Researcher: The target is the transcription elongation factor GreA/GreB C-terminal domain-containing protein from Paenibacillus montanisoli: MCFMISIEKIWEFTIIVSNINETTLHSTVLIGSRVKLRYEDDDSCESYTVVFPNEAQPELNRISFLSPIGRKLLLSKVMQSHELDIPLGVIKINIEGIQFGG

The starting binder is an antibody Fv: VH: QVQLQQSGAEVMKPGASVKISCKGTGYTYTNYYDEWVKQRPGHGLERIGEIRHIKGSANYNEKFRGKATFTADKSSKTAYMQLSSLTSEDSAVYYCARSDFFSDEQAYWGQGTSVTVSS VL: DVLMTQTPLSLPVSLGDQASISCRSSQSLLSSNGNNKLEWYLQKPGQSPKLLIYKASNRASGVPDRFSGSGSGTDFTLKISRVEAEDLGVYYCFQAYQRPLTFGGGTKLEIK

A model of the two together, with the target as the first chain:
Amino acid sequence: MCFMISIEKIWEFTIIVSNINETTLHSTVLIGSRVKLRYEDDDSCESYTVVFPNEAQPELNRISFLSPIGRKLLLSKVMQSHELDIPLGVIKINIEGIQFGG
Amino acid sequence: QVQLQQSGAEVMKPGASVKISCKGTGYTYTNYYDEWVKQRPGHGLERIGEIRHIKGSANYNEKFRGKATFTADKSSKTAYMQLSSLTSEDSAVYYCARSDFFSDEQAYWGQGTSVTVSS
Amino acid sequence: DVLMTQTPLSLPVSLGDQASISCRSSQSLLSSNGNNKLEWYLQKPGQSPKLLIYKASNRASGVPDRFSGSGSGTDFTLKISRVEAEDLGVYYCFQAYQRPLTFGGGTKLEIK
Repeated sequence: MCFMISIEKIWEFTIIVSNINETTLHSTVLIGSRVKLRYEDDDSCESYTVVFPNEAQPELNRISFLSPIGRKLLLSKVMQSHELDIPLGVIKINIEGIQFGG
Repeated sequence: QVQLQQSGAEVMKPGASVKISCKGTGYTYTNYYDEWVKQRPGHGLERIGEIRHIKGSANYNEKFRGKATFTADKSSKTAYMQLSSLTSEDSAVYYCARSDFFSDEQAYWGQGTSVTVSS
Repeated sequence: DVLMTQTPLSLPVSLGDQASISCRSSQSLLSSNGNNKLEWYLQKPGQSPKLLIYKASNRASGVPDRFSGSGSGTDFTLKISRVEAEDLGVYYCFQAYQRPLTFGGGTKLEIK
């Protein structure tokens, strides 16, 4: 219910969808993308699939695009960094890979 | 309901080691931190550090480097803190707390474990 | 390290009064995402701490609406609109911004 996706992000998503090709599908995080990211604090890596809220399955690393991390990942590109607020601090993440469809 | 149960009180000799456990029940998720907090009699809360349960990666307050060691057992949802080379300054109540990796709407705390170091 | 300073150290009140507790940090706790990484805890006598407020102003699950948090940056306040007997204990602020994550020194709320 909170403001999680800005009008600017919706507009950017619309433009990307209108111009989809295979390169765009693997270069920009969309709903359905599998994202490999790296946590800068311990250099650990994790992969997440960004999904609709009703498809979220945390045990399988399927996260809602409405979740705090999902909102940061949506429309991100490879090599992009984000600061993520978590309960135990502020951490940096780096997008290392994007794969659409799985 | 989510519950954290800590191991019982310990009376220890100086120089010994002690291992405190913190077992969680009432949930199935695994992506969380276990935090450890020290409280000496008449003192405030002092955070020792945390361990990320599924990764086993730990962060310690520098003051406790070499004193405290964290471990976690994913299958039993149990975290452990070992305190080594005990001195009277280690006499305190030790709490575990469990925080979801992503959500800060709830935090769960154990009941505390009293450690007494006496000669 | 981020130093957390609470005032007052002791706060005697009558039941039904408003109480106000201050917490100041040695550096800003405001993240680039616009969240103040400040929490409030209550430790009642003989009990473990319990989370009251996260992100400076959000009440944790099950916390009565008489508790409110405010502030930004380095200055934060916890208010209790009508103190009840169950509110007595020691209040701690906690910064969840920069490691080592640290508590304030505590404020004892007691009946005068």

Where do they meet?

Modeller: The heavy chain (HC) covers hydrophobic target residues, including Tyr39, Tyr48, Ile69, Ile86 and Leu88, while the light chain (LC) hydrogen-bonds to target Glu83 and Asp85. Numbering is sequential along each chain, and residues without HC or LC are the target's. All structures and effects on binding here are computed predictions, not laboratory measurements.

Researcher: Could HC E50P + HC R52G + HC F102E + LC N33I give a tighter hold?

Modeller: No, the predicted hold is much looser. HC Arg52 loses its salt bridge to Glu46, HC Glu102 only grazes the patch where phenylalanine met Tyr48 and Ile69, and LC Ile33 cannot keep asparagine's hydrogen bonds. The pose also shifts.

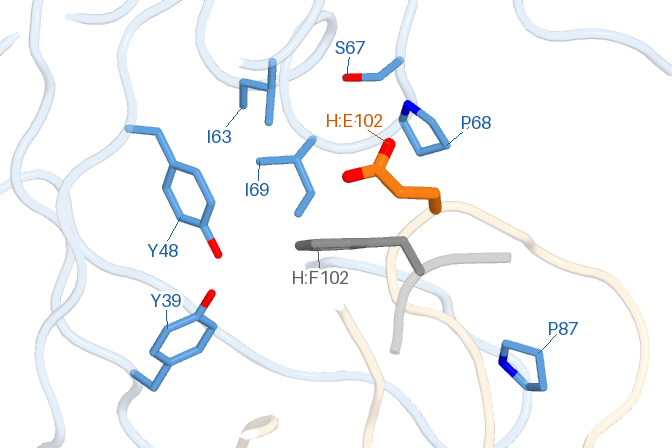
HC F102E near Tyr48 and Ile69, with the old side chain gray, the new one orange and target residues blue. Dashes in these pictures mark polar contacts in a single prediction; the discussion ignores those that don't recur across predictions.

Researcher: What does HC N31T + HC E50T + HC R52T + LC A96P do to the strength of the complex?

Modeller: It is predicted to weaken it greatly. The mutations remove the arginine that paired with Glu46 and put proline where LC Ala96's backbone bonded to Gly89. No reliable pose emerges, so the cause is uncertain.

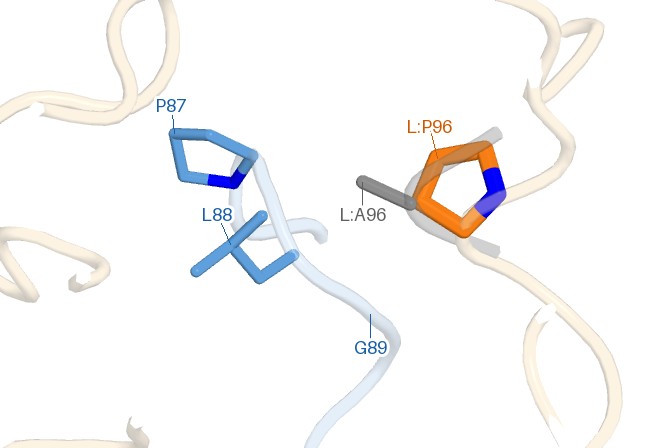
LC A96P near Pro87, Leu88 and Gly89.

Researcher: What happens to affinity with HC Y33K + HC S99A + HC S103V + LC A96P?

Modeller: Predicted affinity rises, and this becomes the working design. The binder repositions: HC Lys33 meets Ile91 where tyrosine covered Ile86 and Leu88, and LC Pro96 trades the Gly89 bond for contact with Leu88. HC Ala99 and HC Val103 touch only lightly. HC Tyr29 gains Arg62 and Ile63, and HC Arg52 now pairs with Asp41. No single mutation can take the credit.

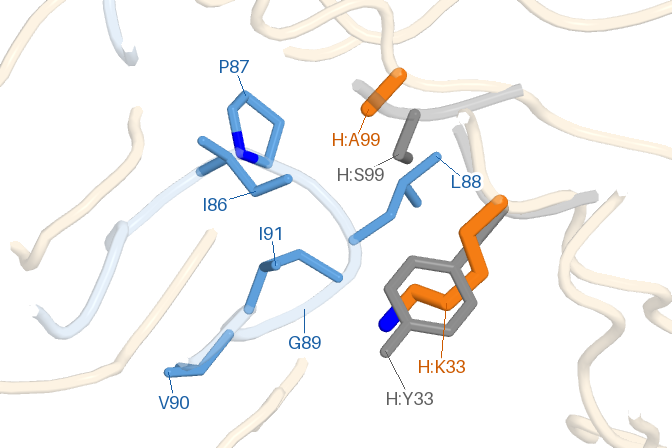
HC Y33K + HC S99A near Ile86, Leu88 and Ile91, with the old binder laid onto the new pose.

Researcher: Could HC R52H + LC E39F tighten the hold?

Modeller: No, the modelled hold is far looser. In a shifted pose, histidine loses the Asp41 salt bridge and Tyr39 contact. LC Phe39 lies against Gly89 and Val90 but cannot replace glutamate's hydrogen bond to the Leu88 backbone.

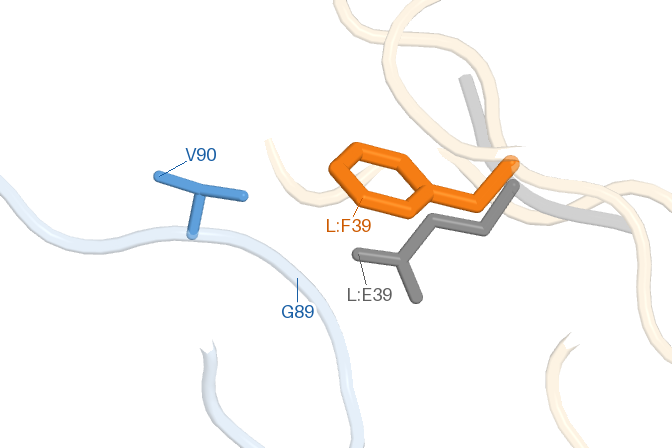
LC E39F near Gly89 and Val90, with the old binder laid onto the new pose.

Researcher: How does HC K55L + HC S57G + HC D104P + LC F94L affect the complex's strength?

Modeller: It weakens sharply in the prediction. HC Leu55 keeps Ser44 but loses lysine's bond to the Asp42 backbone. HC Pro104 reaches Pro68, yet HC Phe101 loses its backbone bond with Ile69, perhaps because proline constrains CDR-H3.

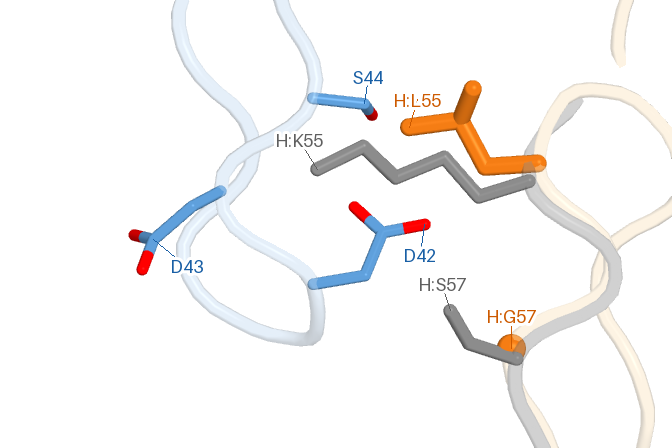
HC K55L + HC S57G near Asp42, Asp43 and Ser44.

Researcher: What happens to affinity when HC R52P + HC R98S + HC A99Y + LC Y54H is introduced?

Modeller: Computed affinity falls. HC Tyr99 gains packing against Ile86 and Pro87, but HC Pro52 retains only Asp42, and HC Tyr29 loses its contacts. Those losses may outweigh the gain.

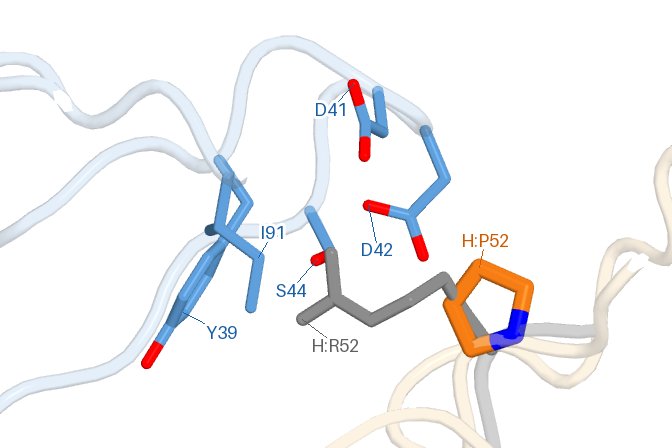
HC R52P near Tyr39, Asp41 and Asp42.

Researcher: Could HC T28S + HC S57T + HC V103M + LC N33F make the hold tighter?

Modeller: No, a much looser hold is expected. LC Phe33 rests against Glu83 where asparagine made a hydrogen bond, and LC Lys37 stops packing against Asp85. This acidic edge probably suits polar partners better.

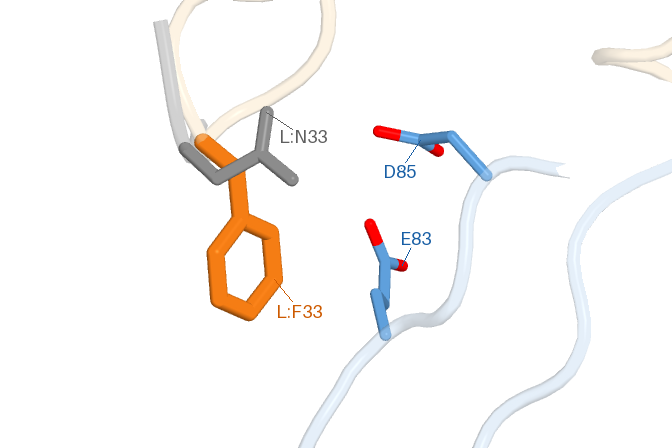
LC N33F near Glu83 and Asp85.

Researcher: What does HC F102D + HC D104W do to the complex?

Modeller: It weakens the modelled complex. HC Asp102 merely brushes Tyr48 and Ile69, suggesting that a short, charged side chain fits this hydrophobic patch poorly. HC Trp104, despite its bulk, still only skims Pro68.

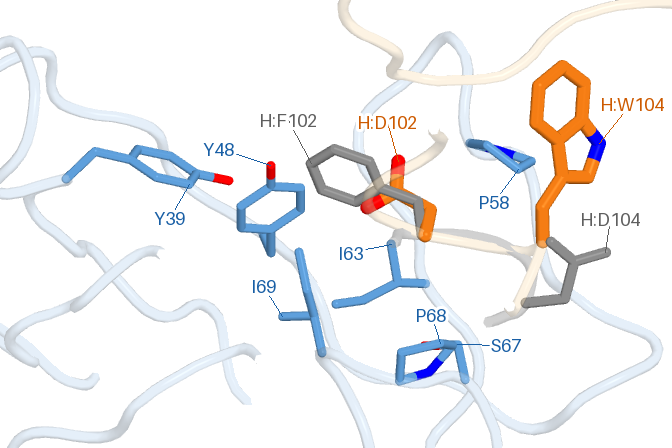
HC F102D + HC D104W near Tyr48, Pro68 and Ile69.

Researcher: Where does affinity go with HC R52G + HC A97I + HC D104N + LC L101V?

Modeller: Predicted affinity falls steeply. Glycine has no side chain to reach Tyr39, Asp41 or Asp42, so CDR-H2 loses both packing and charge pairing. HC Ile97 settles against Leu88, apparently without compensating.

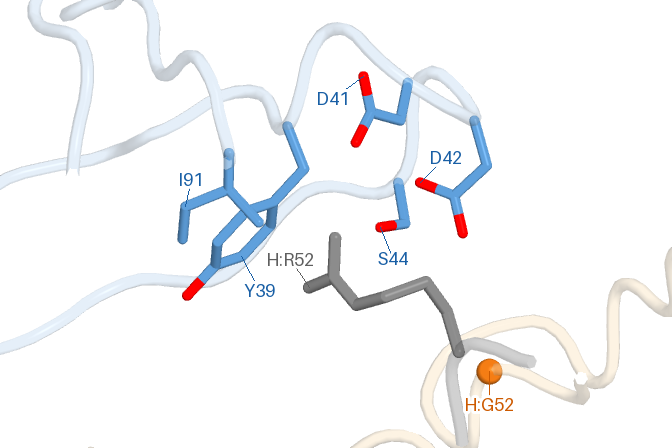
HC R52G near Tyr39, Asp41 and Asp42.

Researcher: Could HC R52L + HC F102L give a firmer hold?

Modeller: No, the predicted hold stays similar, and the working design is unchanged. HC Leu52 loses the salt bridge but still lies against Tyr39 and Asp41, while HC Leu102 keeps Tyr48. Packing may therefore matter more than charge at HC position 52, though new hydrogen bonds from CDR-H1 could be compensating.

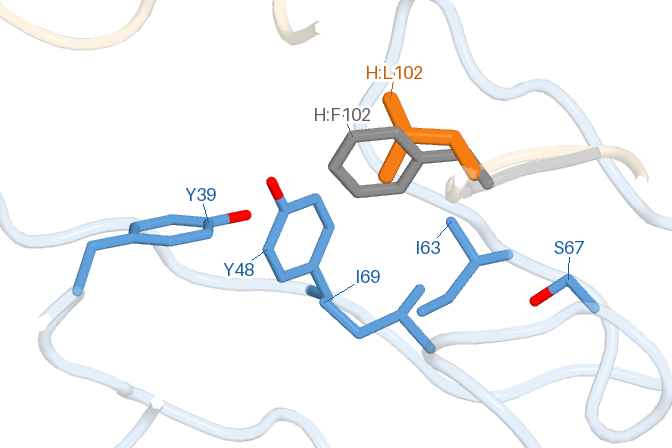
HC F102L near Tyr48 and Ile69.

Researcher: What does HC T30I + HC A99V + HC F102T + LC E39V do to binding strength?

Modeller: It lowers the computed strength. HC Ile30 and HC Val99 add packing, and HC Thr102 still meets Tyr48 and Ile69. However, LC Val39 loses the Leu88 backbone bond and HC Tyr29 disengages, either of which may contribute.

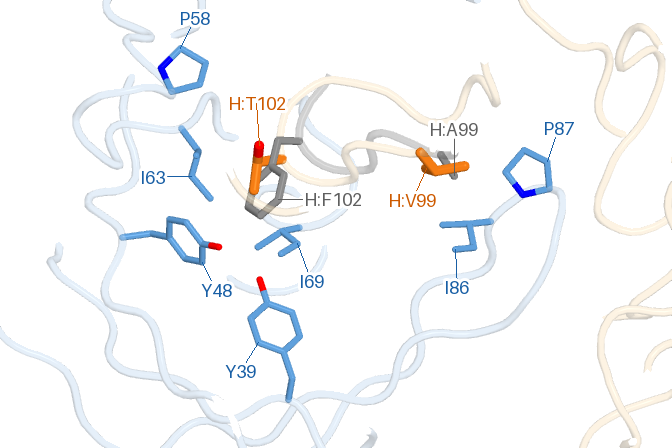
HC F102T + HC A99V near Tyr48, Ile69 and Ile86.

Researcher: What happens to affinity with HC Y29F + HC E105D?

Modeller: It is predicted to fall. Lacking the hydroxyl, HC Phe29 loses the Arg62 backbone bond, along with Pro58 and Ile63. The shorter HC Asp105 loses the Arg71 salt bridge. Even conservative mutations can undo contacts that need an exact reach.

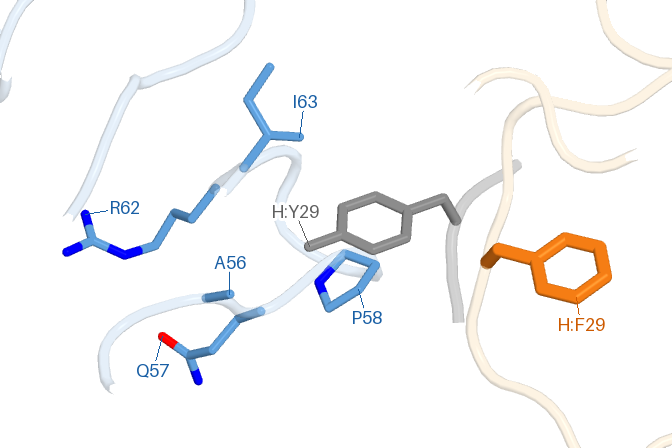
HC Y29F near Pro58, Arg62 and Ile63.

Researcher: Could HC S57R + HC F101I tighten the binder's hold?

Modeller: No, the modelled hold loosens. HC Arg57 gains a bond to the Asp42 backbone, but HC Ile101 keeps only Tyr39 and Ile91, giving up Ile69, Leu84 and Ile86. The aromatic ring probably fills this broad hydrophobic surface better.

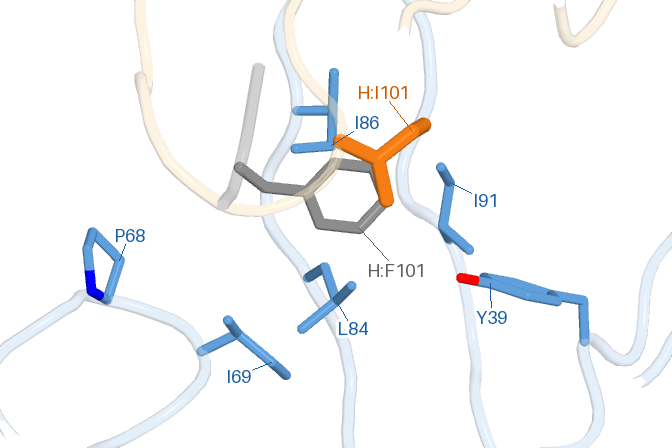
HC F101I near Tyr39, Ile69, Leu84, Ile86 and Ile91.

Researcher: What does HC R52I + HC F102W do to the complex's strength?

Modeller: The prediction is a weaker complex. HC Trp102 extends to Pro58 and Ile63 while HC Tyr29 loses them, so the rings may compete for space. HC Ile52 keeps Asp41 but, unlike leucine, misses Tyr39.

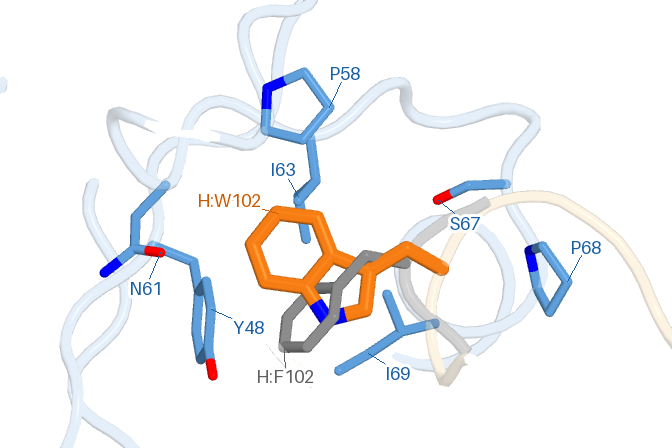
HC F102W near Tyr48, Pro58, Ile63 and Ile69.

Researcher: How does affinity respond to HC Y29T + HC K55Y + LC K37H + LC E39M?

Modeller: Computed affinity drops sharply. The pose moves, and HC Tyr55 bonds to the backbone of Cys45 instead of Asp42. HC Thr29 scarcely reaches Pro58, LC His37 exchanges the Asp85 salt bridge for a hydrogen bond to Glu83, and LC Met39 loses the Leu88 bond.

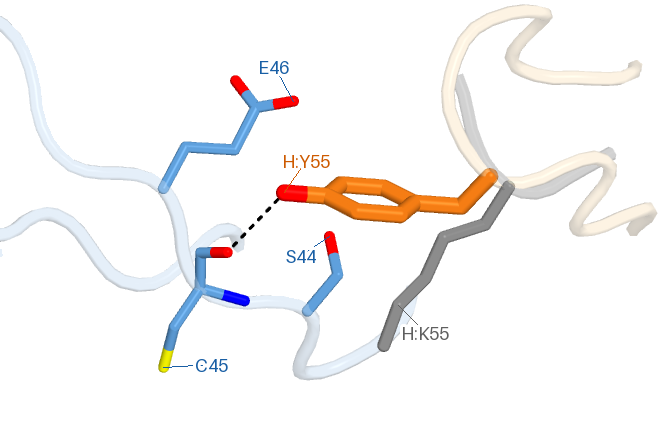
HC K55Y near Ser44 and Cys45, with the old binder laid onto the new pose.

Researcher: Could HC A107V + LC Y97L give a tighter hold?

Modeller: Yes, the predicted hold is tighter, and this becomes the working design. HC Val107 covers Pro87 as well as Leu88, and LC Lys37 gains bonds to the Ile86 and Gly89 backbones, although HC Phe102 loses Ile69. LC position 97 has no stable contact before or after. A snugger fit around the target's loop is plausible, but this trial does not separate the two mutations.

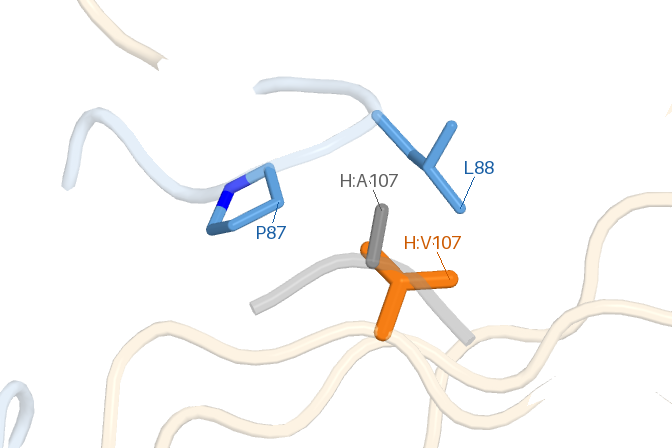
HC A107V near Pro87 and Leu88.

Researcher: Which design is best overall?

Modeller: That one, which is predicted to bind far better than the start. It carries HC Y33K + HC S99A + HC S103V + HC A107V + LC A96P + LC Y97L: VH: QVQLQQSGAEVMKPGASVKISCKGTGYTYTNYKDEWVKQRPGHGLERIGEIRHIKGSANYNEKFRGKATFTADKSSKTAYMQLSSLTSEDSAVYYCARADFFVDEQVYWGQGTSVTVSS VL: DVLMTQTPLSLPVSLGDQASISCRSSQSLLSSNGNNKLEWYLQKPGQSPKLLIYKASNRASGVPDRFSGSGSGTDFTLKISRVEAEDLGVYYCFQPLQRPLTFGGGTKLEIK

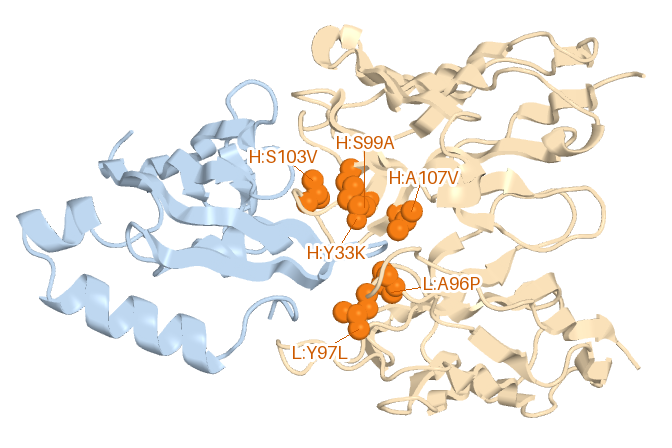
The whole final complex, with the target pale blue, the binder pale orange and side chains that differ from the start as orange spheres.

Researcher: What does this target want from a binder?

Modeller: The predictions favor enclosing its Pro87 and Leu88 loop with compact nonpolar side chains, such as HC Ala99, HC Val107 and LC Pro96, while LC Lys37 and LC Glu39 hydrogen-bond to its backbone. They favor phenylalanine at HC 101 and phenylalanine or leucine at HC 102 for the hydrophobic patch, and arginine or leucine at HC 52 to span Tyr39 and Asp41. Around the rim, they favor polar partners: LC Asn33 and LC Lys37 at the acidic edge, HC Lys55 at the Asp42 backbone, HC Glu105 at Arg71 and HC Tyr29 at the Arg62 backbone.

Since the mutations come in groups, each preference is an inference. On that basis, avoid glycine or proline at HC 52, acidic residues or tryptophan at HC 102, and hydrophobic replacements for the hydrogen-bonding side chains at LC 33 and LC 39.